Q: What surface does this nanobody cover on its target, a phosphoinositide phospholipase C from teleost fish?

A: It covers a patch of strands and loops edged by helices, where hydrophobic side chains lie among polar and positively charged ones. All the structures and outcomes here are computational predictions of the interface, and none is measured.

Q: The target sequence, which may be a single domain of the enzyme, is: MWCSATDKDETSHKQEGVQDDEDVKLMLQGSSMVKVRAPRWQKRRTLKLLEDGVTIWCQSHKTSSRAKEQQSFSVMDVECVREGCQSETLQQMVGSVPENSCMTVVFKGPRKSLDLVCQSQQEAQHWSRGIRKLQERVENMTQKEKLDQYPDLRSFEIV

The starting nanobody is: QVQLVESGGGLVQPGGSLRLSCAASGFTISDYTMTWVRQAPGKGPEWIADIDASGNTYRDDSTKGRFTISRDNAKNTLYLQMTSLKPEDTALYYCTAFNIPPSGEDDIKYYRGPGTQVTVSS

Here is the predicted structure of the unmutated complex.
């Protein structure tokens, strides 16, 4: 499993609020995508960044109310985002989808990667950059700031 | 009943210009991400440029400044204006149309034309 190291931009945009960032704005509005697990397993999903700035819902087309908790993830659980057909699953989709519109969310630990087809290459880039920017924002926070904003026990050290 | 038909290719000298057209029928191109792709003999497909439903355009750096994508929604036609052509631009050029329907029972919509040959040679 291979991760790109192309996310090291200069951080000259720190004067803009995170909600003013064009990538994050698109993520807050939400995007219609296709989740792929196999060439014949493709399901529509809405991915949407929540207002906490770290939780992403991957909402199924079904309207059942409680399934959405099982389909969410934190940007802090993401190891990297690979653009293009970079997974074995997405490579089987070459010729059936625009390669540049695809992305793979690779998680830390044993969680299965999320293979997605976006509406366009630009949408995939917005999500890839946006996730990286949001990770960097949290990584630059102090431990106290993290506990104040994200009281998830997984995100702090016990003293 | 969905069809994409490219035209405007041919033989051209280095430094020349061509305008490729991609005429669409059976769907409305302004609802789709429209893309130009080329494939040279013995190479994989190479993305050139696209125009999204909002009209924003994006181009690969290798042809930036020489190739311009545009569309005419009234004629349901996509264009690629190519200038300063080089022998390495020799390829089959084709267009694609892509849309993920927002809801309903429809699958991903991905259409591809047969392409038009561009040959840049003295």
């Amino acid at each position: 499993m291979w991760c790109s190291a192309t996310d090291k931009d200069e951080t000259s945009h720190k004067q803009e609020g995170v909600q003013d960032d064009e990538d994050v704005k698109l993520m807050l509005q939400g995007s219609s995508m296709v989740k792929v697990r196999a060439p014949r397993w493709q399901k529509r999903r809405t991915l949407k960044l929540l207002e906490d700035g770290v939780t992403i819902w991957c909402q199924s087309h079904k309207t059942s109310s409680r399934a959405k908790e099982q389909q969410s993830f934190s940007v802090m659980d993401v190891e990297c985002v690979r653009e293009g057909c970079q997974s074995e699953t997405l490579q089987q989709m070459v010729g059936s989808v625009p390669e540049n519109s695809c992305m793979t969310v690779v998680f830390k630990g044993p969680r299965k990667s999320l293979d997605l087809v976006c509406q366009s290459q630009q949408e995939a880039q917005h999500w890839s950059r946006g996730i990286r920017k949001l990770q960097e924002r949290v990584e630059n926070m102090t431990q106290k700031e993290k506990l104040d904003q994200y009281p998830d026990l997984r995100s702090f050290e016990i003293v | 009943q969905v069809q994409l038909v490219e035209s405007g290719g041919g033989l051209v000298q280095p430094g020349g210009s061509l305008r490729l057209s991609c005429a669409a029928s059976g769907f409305t191109i302004s609802d789709y991400t429209m893309t130009w792709v080329r494939q040279a003999p013995g190479k994989g497909p190479e993305w050139i440029a696209d125009i999204d439903a909002s009209g924003n355009t994006y181009r690969d750096d290798s042809t930036k400044g020489r190739f311009t994508i545009s569309r005419d929604n009234a004629k349901n036609t996509l264009y690629l204006q190519m200038t300063s052509l080089k022998p390495e631009d020799t390829a089959l050029y084709y267009c694609t149309a892509f849309n993920i329907p927002p809801s309903g029972e429809d699958d991903i919509k991905y259409y591809r034309g047969p392409g038009t040959q561009v040959t840049v040679s003295s």

Numbering each chain sequentially, where do they meet?

A: Mostly at the binder's CDR3 loop, which lies against target residues including Val34, Arg44, Pro98 and Val117. The binder's Thr33 in CDR1 hydrogen-bonds to the backbone of target Gln119, while its Asp50 and Tyr58 in CDR2 meet target Gln122.

Q: Does F98S, in CDR3, improve complementarity with the target?

A: No, predicted binding worsens. The binder's Phe98 rests against target Pro98, Val117 and Gln119. Serine is probably too small and polar to cover that surface, though the variant cannot be placed reliably enough to show its contacts.

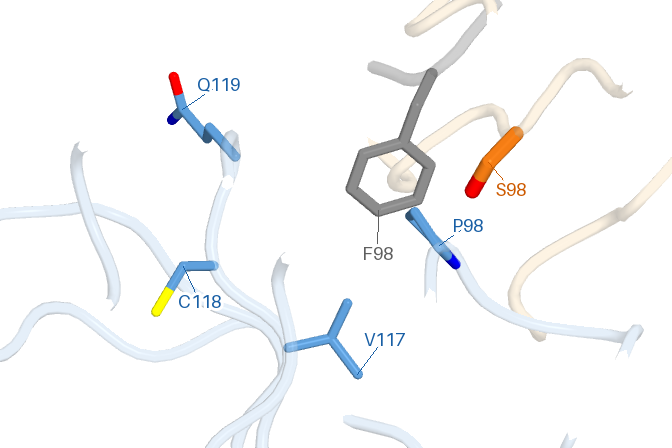
F98S is shown with the old side chain in gray, the new one in orange, and target Pro98, Val117, Cys118 and Gln119 in blue. These views use one predicted model apiece and draw its polar contacts as dashes; a bond that most other predictions lack is treated as absent in the text.

Q: True or false: F98V strengthens binding.

A: False; binding is predicted to weaken. Valine is hydrophobic but much shorter than phenylalanine. Again no dependable binding geometry emerges, so it is only an inference that it fails to span target Pro98, Val117 and Gln119.

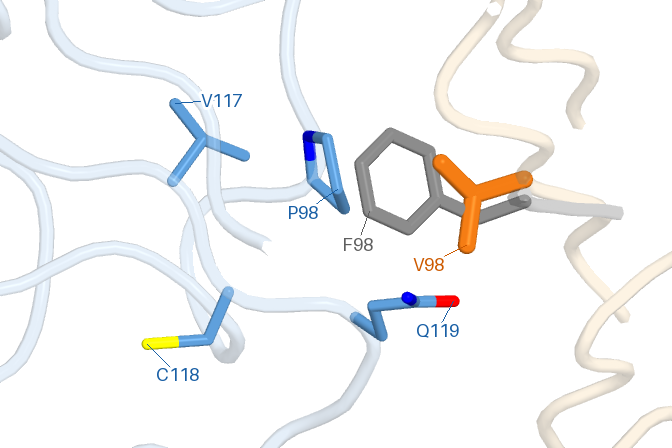
F98V is shown beside target Pro98, Val117, Cys118 and Gln119.

Q: Suppose someone swaps in F98L. Is that an upgrade?

A: No, a predicted downgrade, and this variant's placement is uncertain too. Leucine comes closer in size, which suggests that the broad, flat ring matters beyond hydrophobicity alone. The starting sequence remains the working design.

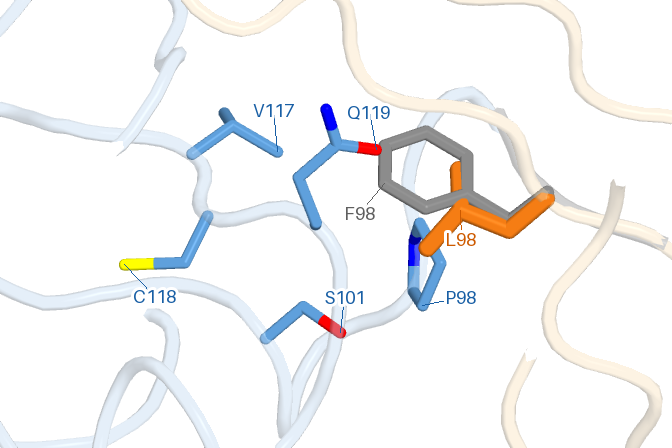
F98L is laid onto the earlier design's pose, near target Pro98, Ser101, Val117 and Gln119.

Q: Does D107W, further along CDR3, improve the fit?

A: Yes, computed binding improves, and the substitution is kept. The binder's Asp107 has no consistent partner, whereas tryptophan lies against target Arg40 and Gln42, whose long side chains offer surface for a ring. The nanobody also shifts: its framework Trp47 hydrogen-bonds to target Asn100, and its Ile108 reaches target Val117. Some of the gain may come from that rearrangement.

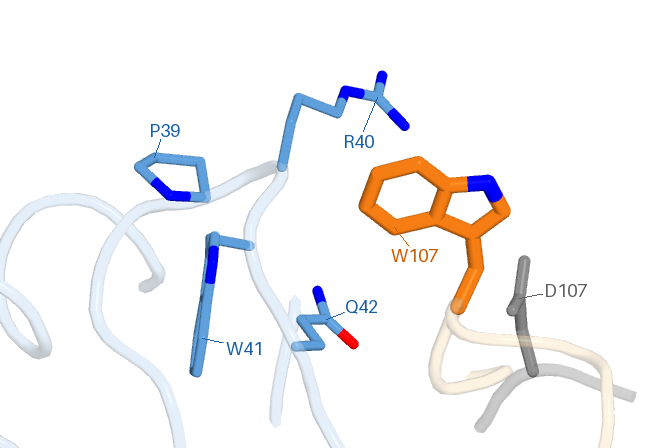
D107W is shown with target Pro39, Arg40, Trp41 and Gln42.

Q: True or false: adding P102L tightens binding.

A: False; predicted binding is essentially unchanged. The binder's Pro102 only grazes target Arg44, and leucine merely brushes target Ser32, Arg44 and Gln119. A new backbone hydrogen bond from binder Gly104 to target Arg44 may offset binder Trp47 leaving target Glu99 and Asn100. Proline stays.

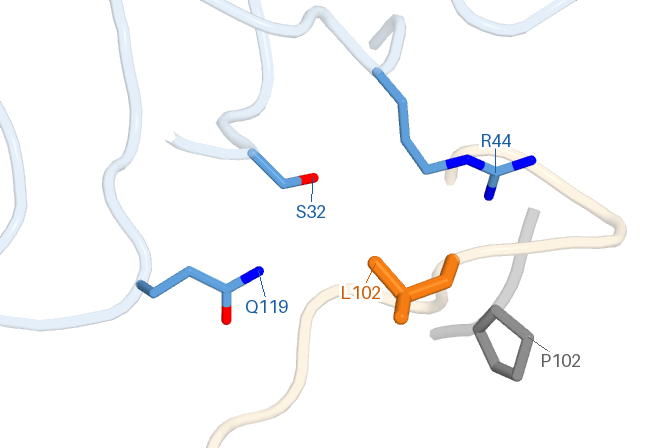
P102L is shown near target Ser32, Arg44 and Gln119.

Q: Would Y110V, toward the end of CDR3, be an upgrade?

A: No, more of a wash in the predictions. The binder's Tyr110 lies along the target loop from Gly95 to Pro98, of which valine reaches only Ser96. The nanobody resettles, losing its Trp47 hydrogen bond but bringing its Thr33 against target Pro98 and its Pro45 against target Val94 and Gly95, which may compensate. The working design keeps tyrosine.

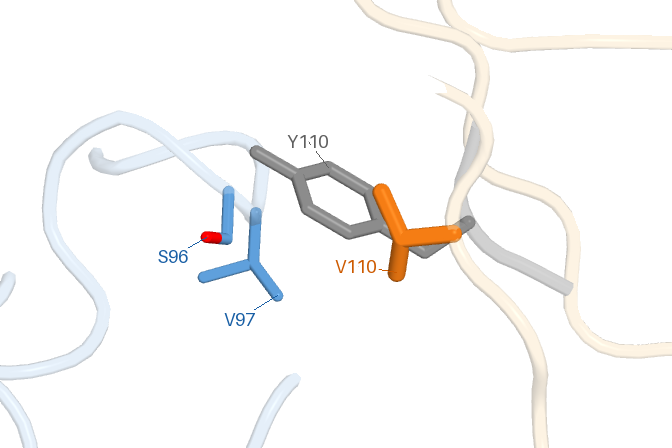
Y110V is shown by target Ser96 and Val97, with the old binder laid onto the new pose.

Q: Does I108L make the interface more complementary?

A: No, modelled binding worsens, so isoleucine stays. Both side chains contact target Val34 and Val117, but with leucine the neighboring binder Trp107 comes away from target Arg40 and Gln42. Moving the side chain's branch point may change how this stretch of CDR3 sits.

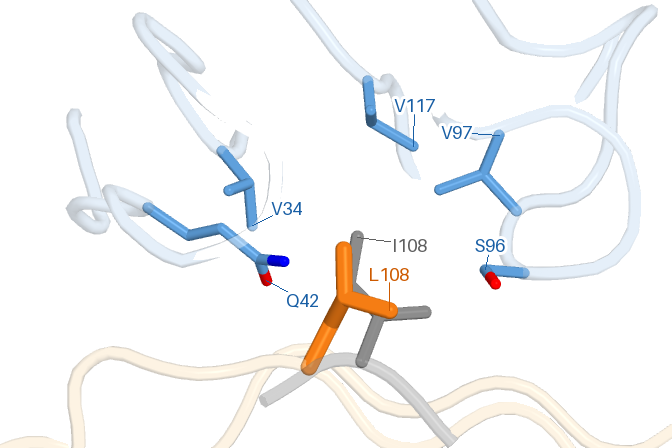
I108L is shown among target Val34, Gln42, Val97 and Val117.

Q: True or false: W107E strengthens binding.

A: False; computed binding hardly changes, and tryptophan is retained. Glutamate gives up the packing against target Arg40 and Gln42 and finds no stable partner, while binder Trp47 and Ile108 also lose contacts. The backbone of binder Ser103 gains a hydrogen bond to target Arg44, but the contacts do not fully explain the even result.

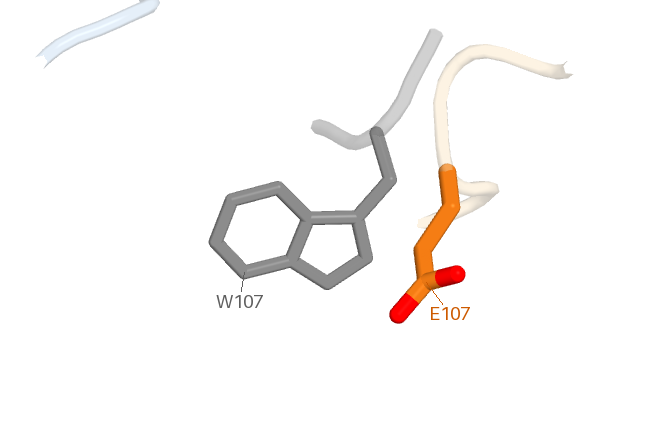
W107E is shown with the old binder laid onto the new pose and no target residue close enough to draw.

Q: Suppose D106G goes in. Is that a step up?

A: Yes, a predicted upgrade. The binder's Asp106 only skims target Gln42 and Lys43, whereas glycine makes a backbone hydrogen bond to target Arg44. Lacking a side chain, it may let the loop bend closer. Meanwhile, binder Trp47 trades target Glu99 and Asn100 for Gln121. The working design now carries D106G+D107W.

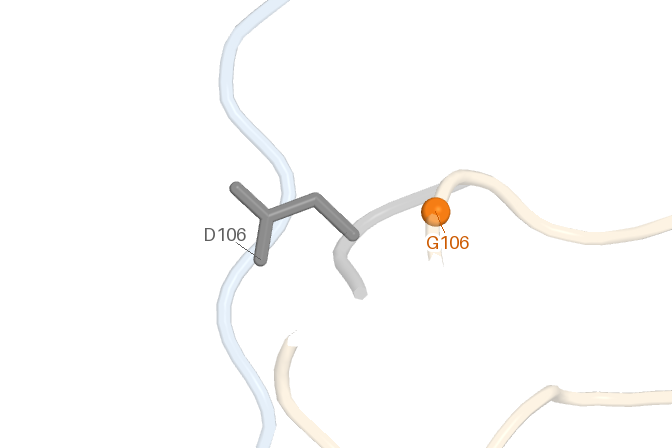
D106G is shown with the old binder laid onto the new pose and no target residue within drawing distance.

Q: Does I100N, also in CDR3, improve complementarity?

A: No, predicted binding becomes far worse. The binder's Ile100 nestles among target Val34, Arg44 and Gln119. Asparagine keeps touching Gln119 and hydrogen-bonds to the target's Arg44 and Val117 backbone, but loses Val34. Binder Phe98 also leaves target Val117, and binder Trp47 leaves target Gln121. The new bonds probably cannot repay the lost packing and the cost of stripping water from an amide.

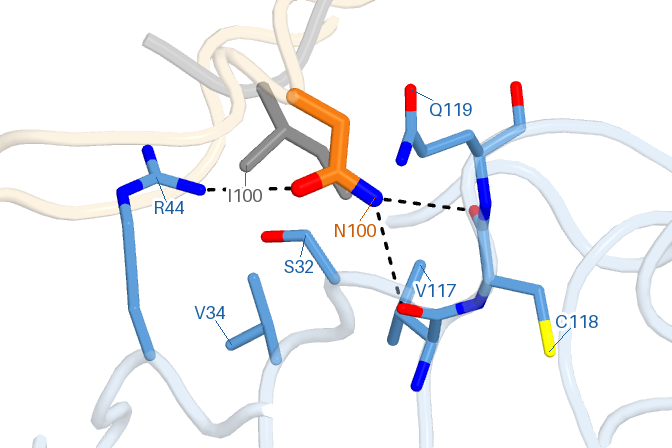
I100N is shown among target Val34, Arg44, Val117 and Gln119.

Q: True or false: I100S gives stronger binding.

A: False; binding is expected to be much weaker. Serine hydrogen-bonds to target Arg44 and Gln119, and binder Trp47 regains target Glu99 and Asn100, yet the isoleucine's packing is gone. Both polar replacements point to a site that prefers hydrophobic bulk, and the binder keeps Ile100.

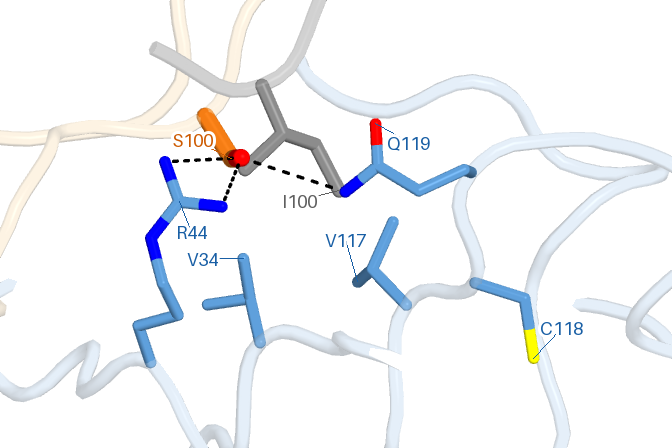
I100S is shown with target Val34, Arg44, Val117 and Gln119.

Q: If someone swaps in P101K, is that an upgrade?

A: No, a large predicted downgrade. Either residue makes a backbone hydrogen bond to target Arg44, and binder Trp107 slipping off target Arg40 seems too little to explain the drop. Proline may brace CDR3, while lysine adds flexibility and a positive charge near an arginine. Proline is retained.

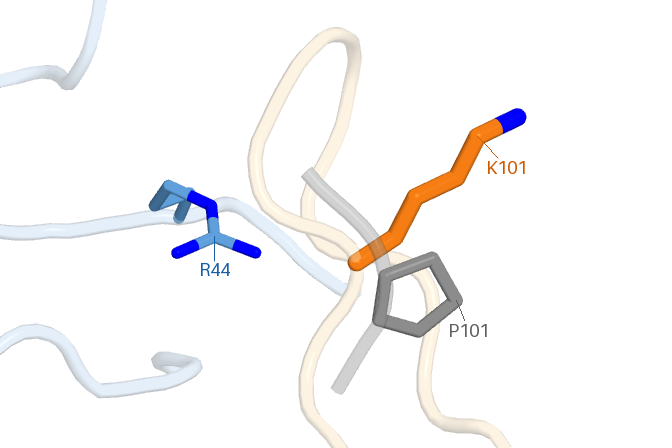
P101K is shown beside target Arg44.

Q: Does Y110H improve the fit with the target?

A: No, computed binding worsens sharply, so tyrosine stays. It covers target Gly95 through Pro98, whereas the histidine variant has no trustworthy placement. Since valine is tolerated in an earlier working design, histidine's polarity is a likelier cause than its smaller size.

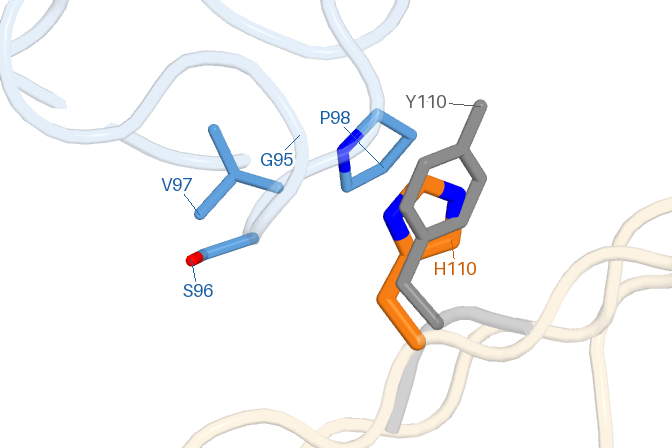
Y110H is shown alongside target Gly95, Ser96, Val97 and Pro98.

Q: True or false: S103D+G104D, in the middle of CDR3, strengthens binding.

A: True, predicted binding improves, and both join the working design. Binder position 103 makes only glancing contact before and after. At 104, glycine has no lasting partner, while aspartate hydrogen-bonds to the backbone of target Arg44 and lies against that residue and target Lys62. Negative charge plausibly suits this basic patch, though the pair alone cannot show how the credit divides.

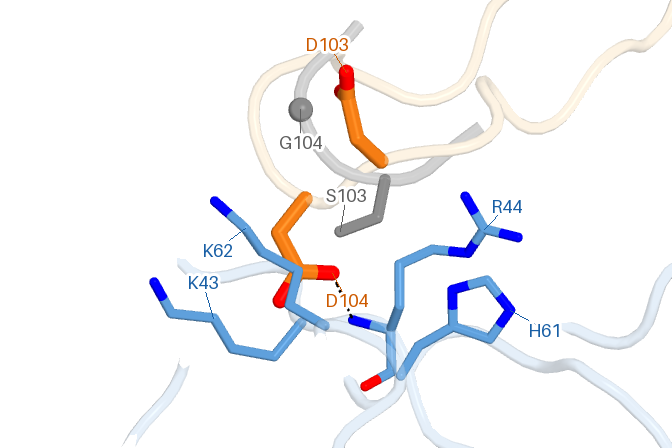
S103D+G104D is shown with target Lys43, Arg44, His61 and Lys62.

Q: Suppose D103S+W107E goes in. Would binding benefit?

A: No, it is a steep downgrade in the predictions. The restored binder Ser103 makes a backbone hydrogen bond to target Arg44, but glutamate loses the tryptophan's hold on target Arg40 and Gln42. This variant does not separate the two effects, and neither substitution is kept.

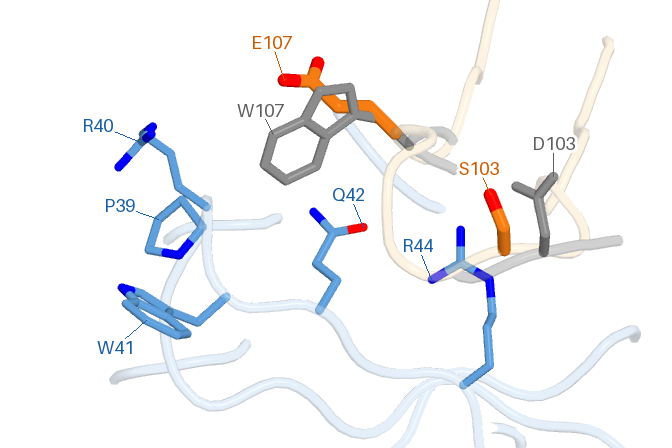
D103S+W107E is shown near target Arg40, Trp41, Gln42 and Arg44.

Q: Does W107E alone improve complementarity in the current working design?

A: No, modelled binding is far worse, so it is not adopted. Packing against target Arg40 and Gln42 disappears, and binder Ile100, Asp104 and Ile108 lose some packing too, despite new contacts from binder Thr33 and Trp47. The same substitution is roughly neutral in the earlier background. Perhaps the loop, now more acidic, tolerates another negative charge poorly, or depends more on packing at 107.

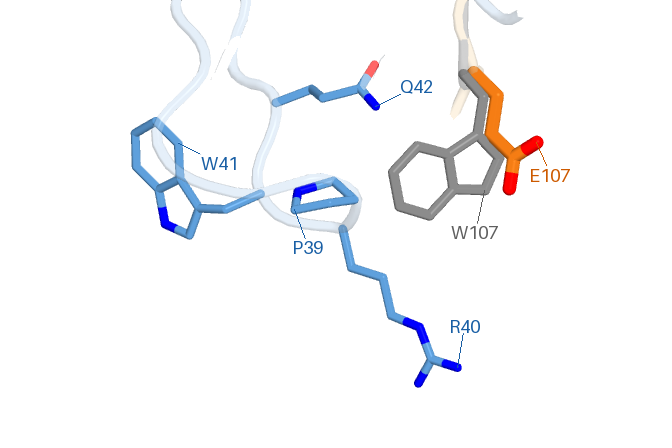
W107E is shown with target Pro39, Arg40, Trp41 and Gln42.

Q: True or false: D104E+W107L strengthens binding.

A: True, computed binding improves, and both are carried forward. The binder's Glu104 keeps the aspartate's contacts with target Arg44 and Lys62, and its Leu107 keeps the tryptophan's with target Arg40 and Gln42. Unchanged partners do not explain the gain, and neither substitution can be credited alone. An aromatic ring does appear unnecessary at 107.

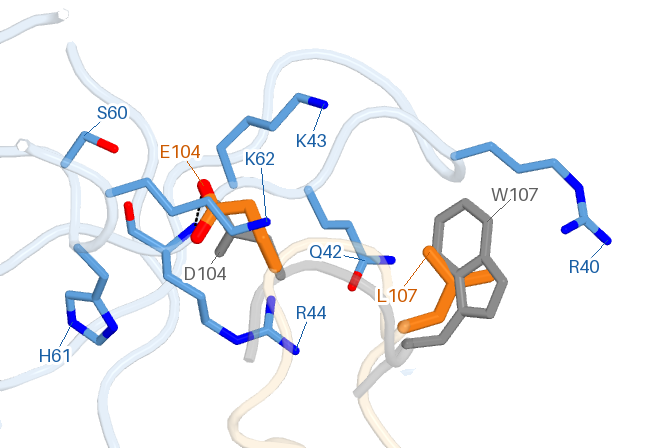
D104E+W107L is shown with target Arg40, Gln42, Arg44 and Lys62.

Q: Which design ranks highest overall?

A: That last variant, which differs from the start by S103D+G104E+D106G+D107L. It is predicted to bind far better than the starting nanobody, with moderate confidence in the modelled interface.

Its sequence is: QVQLVESGGGLVQPGGSLRLSCAASGFTISDYTMTWVRQAPGKGPEWIADIDASGNTYRDDSTKGRFTISRDNAKNTLYLQMTSLKPEDTALYYCTAFNIPPDEEGLIKYYRGPGTQVTVSS

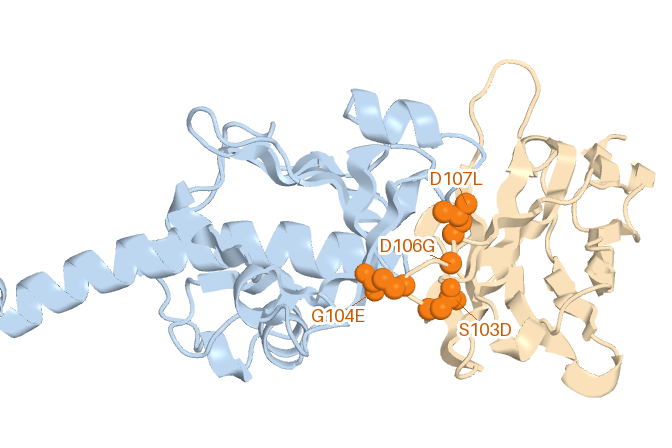
The final complex is shown with the target in pale blue, the binder in pale orange and the side chains that differ from the start as orange spheres.

Q: What does this target want from a binder?

A: The predictions favor a CDR3 with well-fitted hydrophobic side chains. That means phenylalanine at 98 against target Pro98 and Val117, isoleucine at 100 among target Val34, Arg44 and Gln119, and isoleucine at 108 over target Val34 and Val117. Tyrosine at 110 covers the target's Gly95 to Pro98 loop, though valine does about as well in an earlier background. Outside CDR3, binder Trp47 and Tyr58 rest on target Gln121 and Gln122.

They also favor a loop that gathers around target Arg44, with backbone hydrogen bonds from binder Pro101, Asp103 and Gly106. Acidic residues at 103 and 104 do well together, the latter reaching target Lys62. Position 107 suits a bulky nonpolar side chain, leucine or tryptophan, against target Arg40 and Gln42.

On the binder, the predictions argue against smaller, nonaromatic residues at 98, polar ones at 100 even when they add hydrogen bonds, lysine at 101, leucine at 108 and histidine at 110. They also disfavor glutamate at 107 in the loop carrying acids at 103 and 104, despite the target arginine nearby.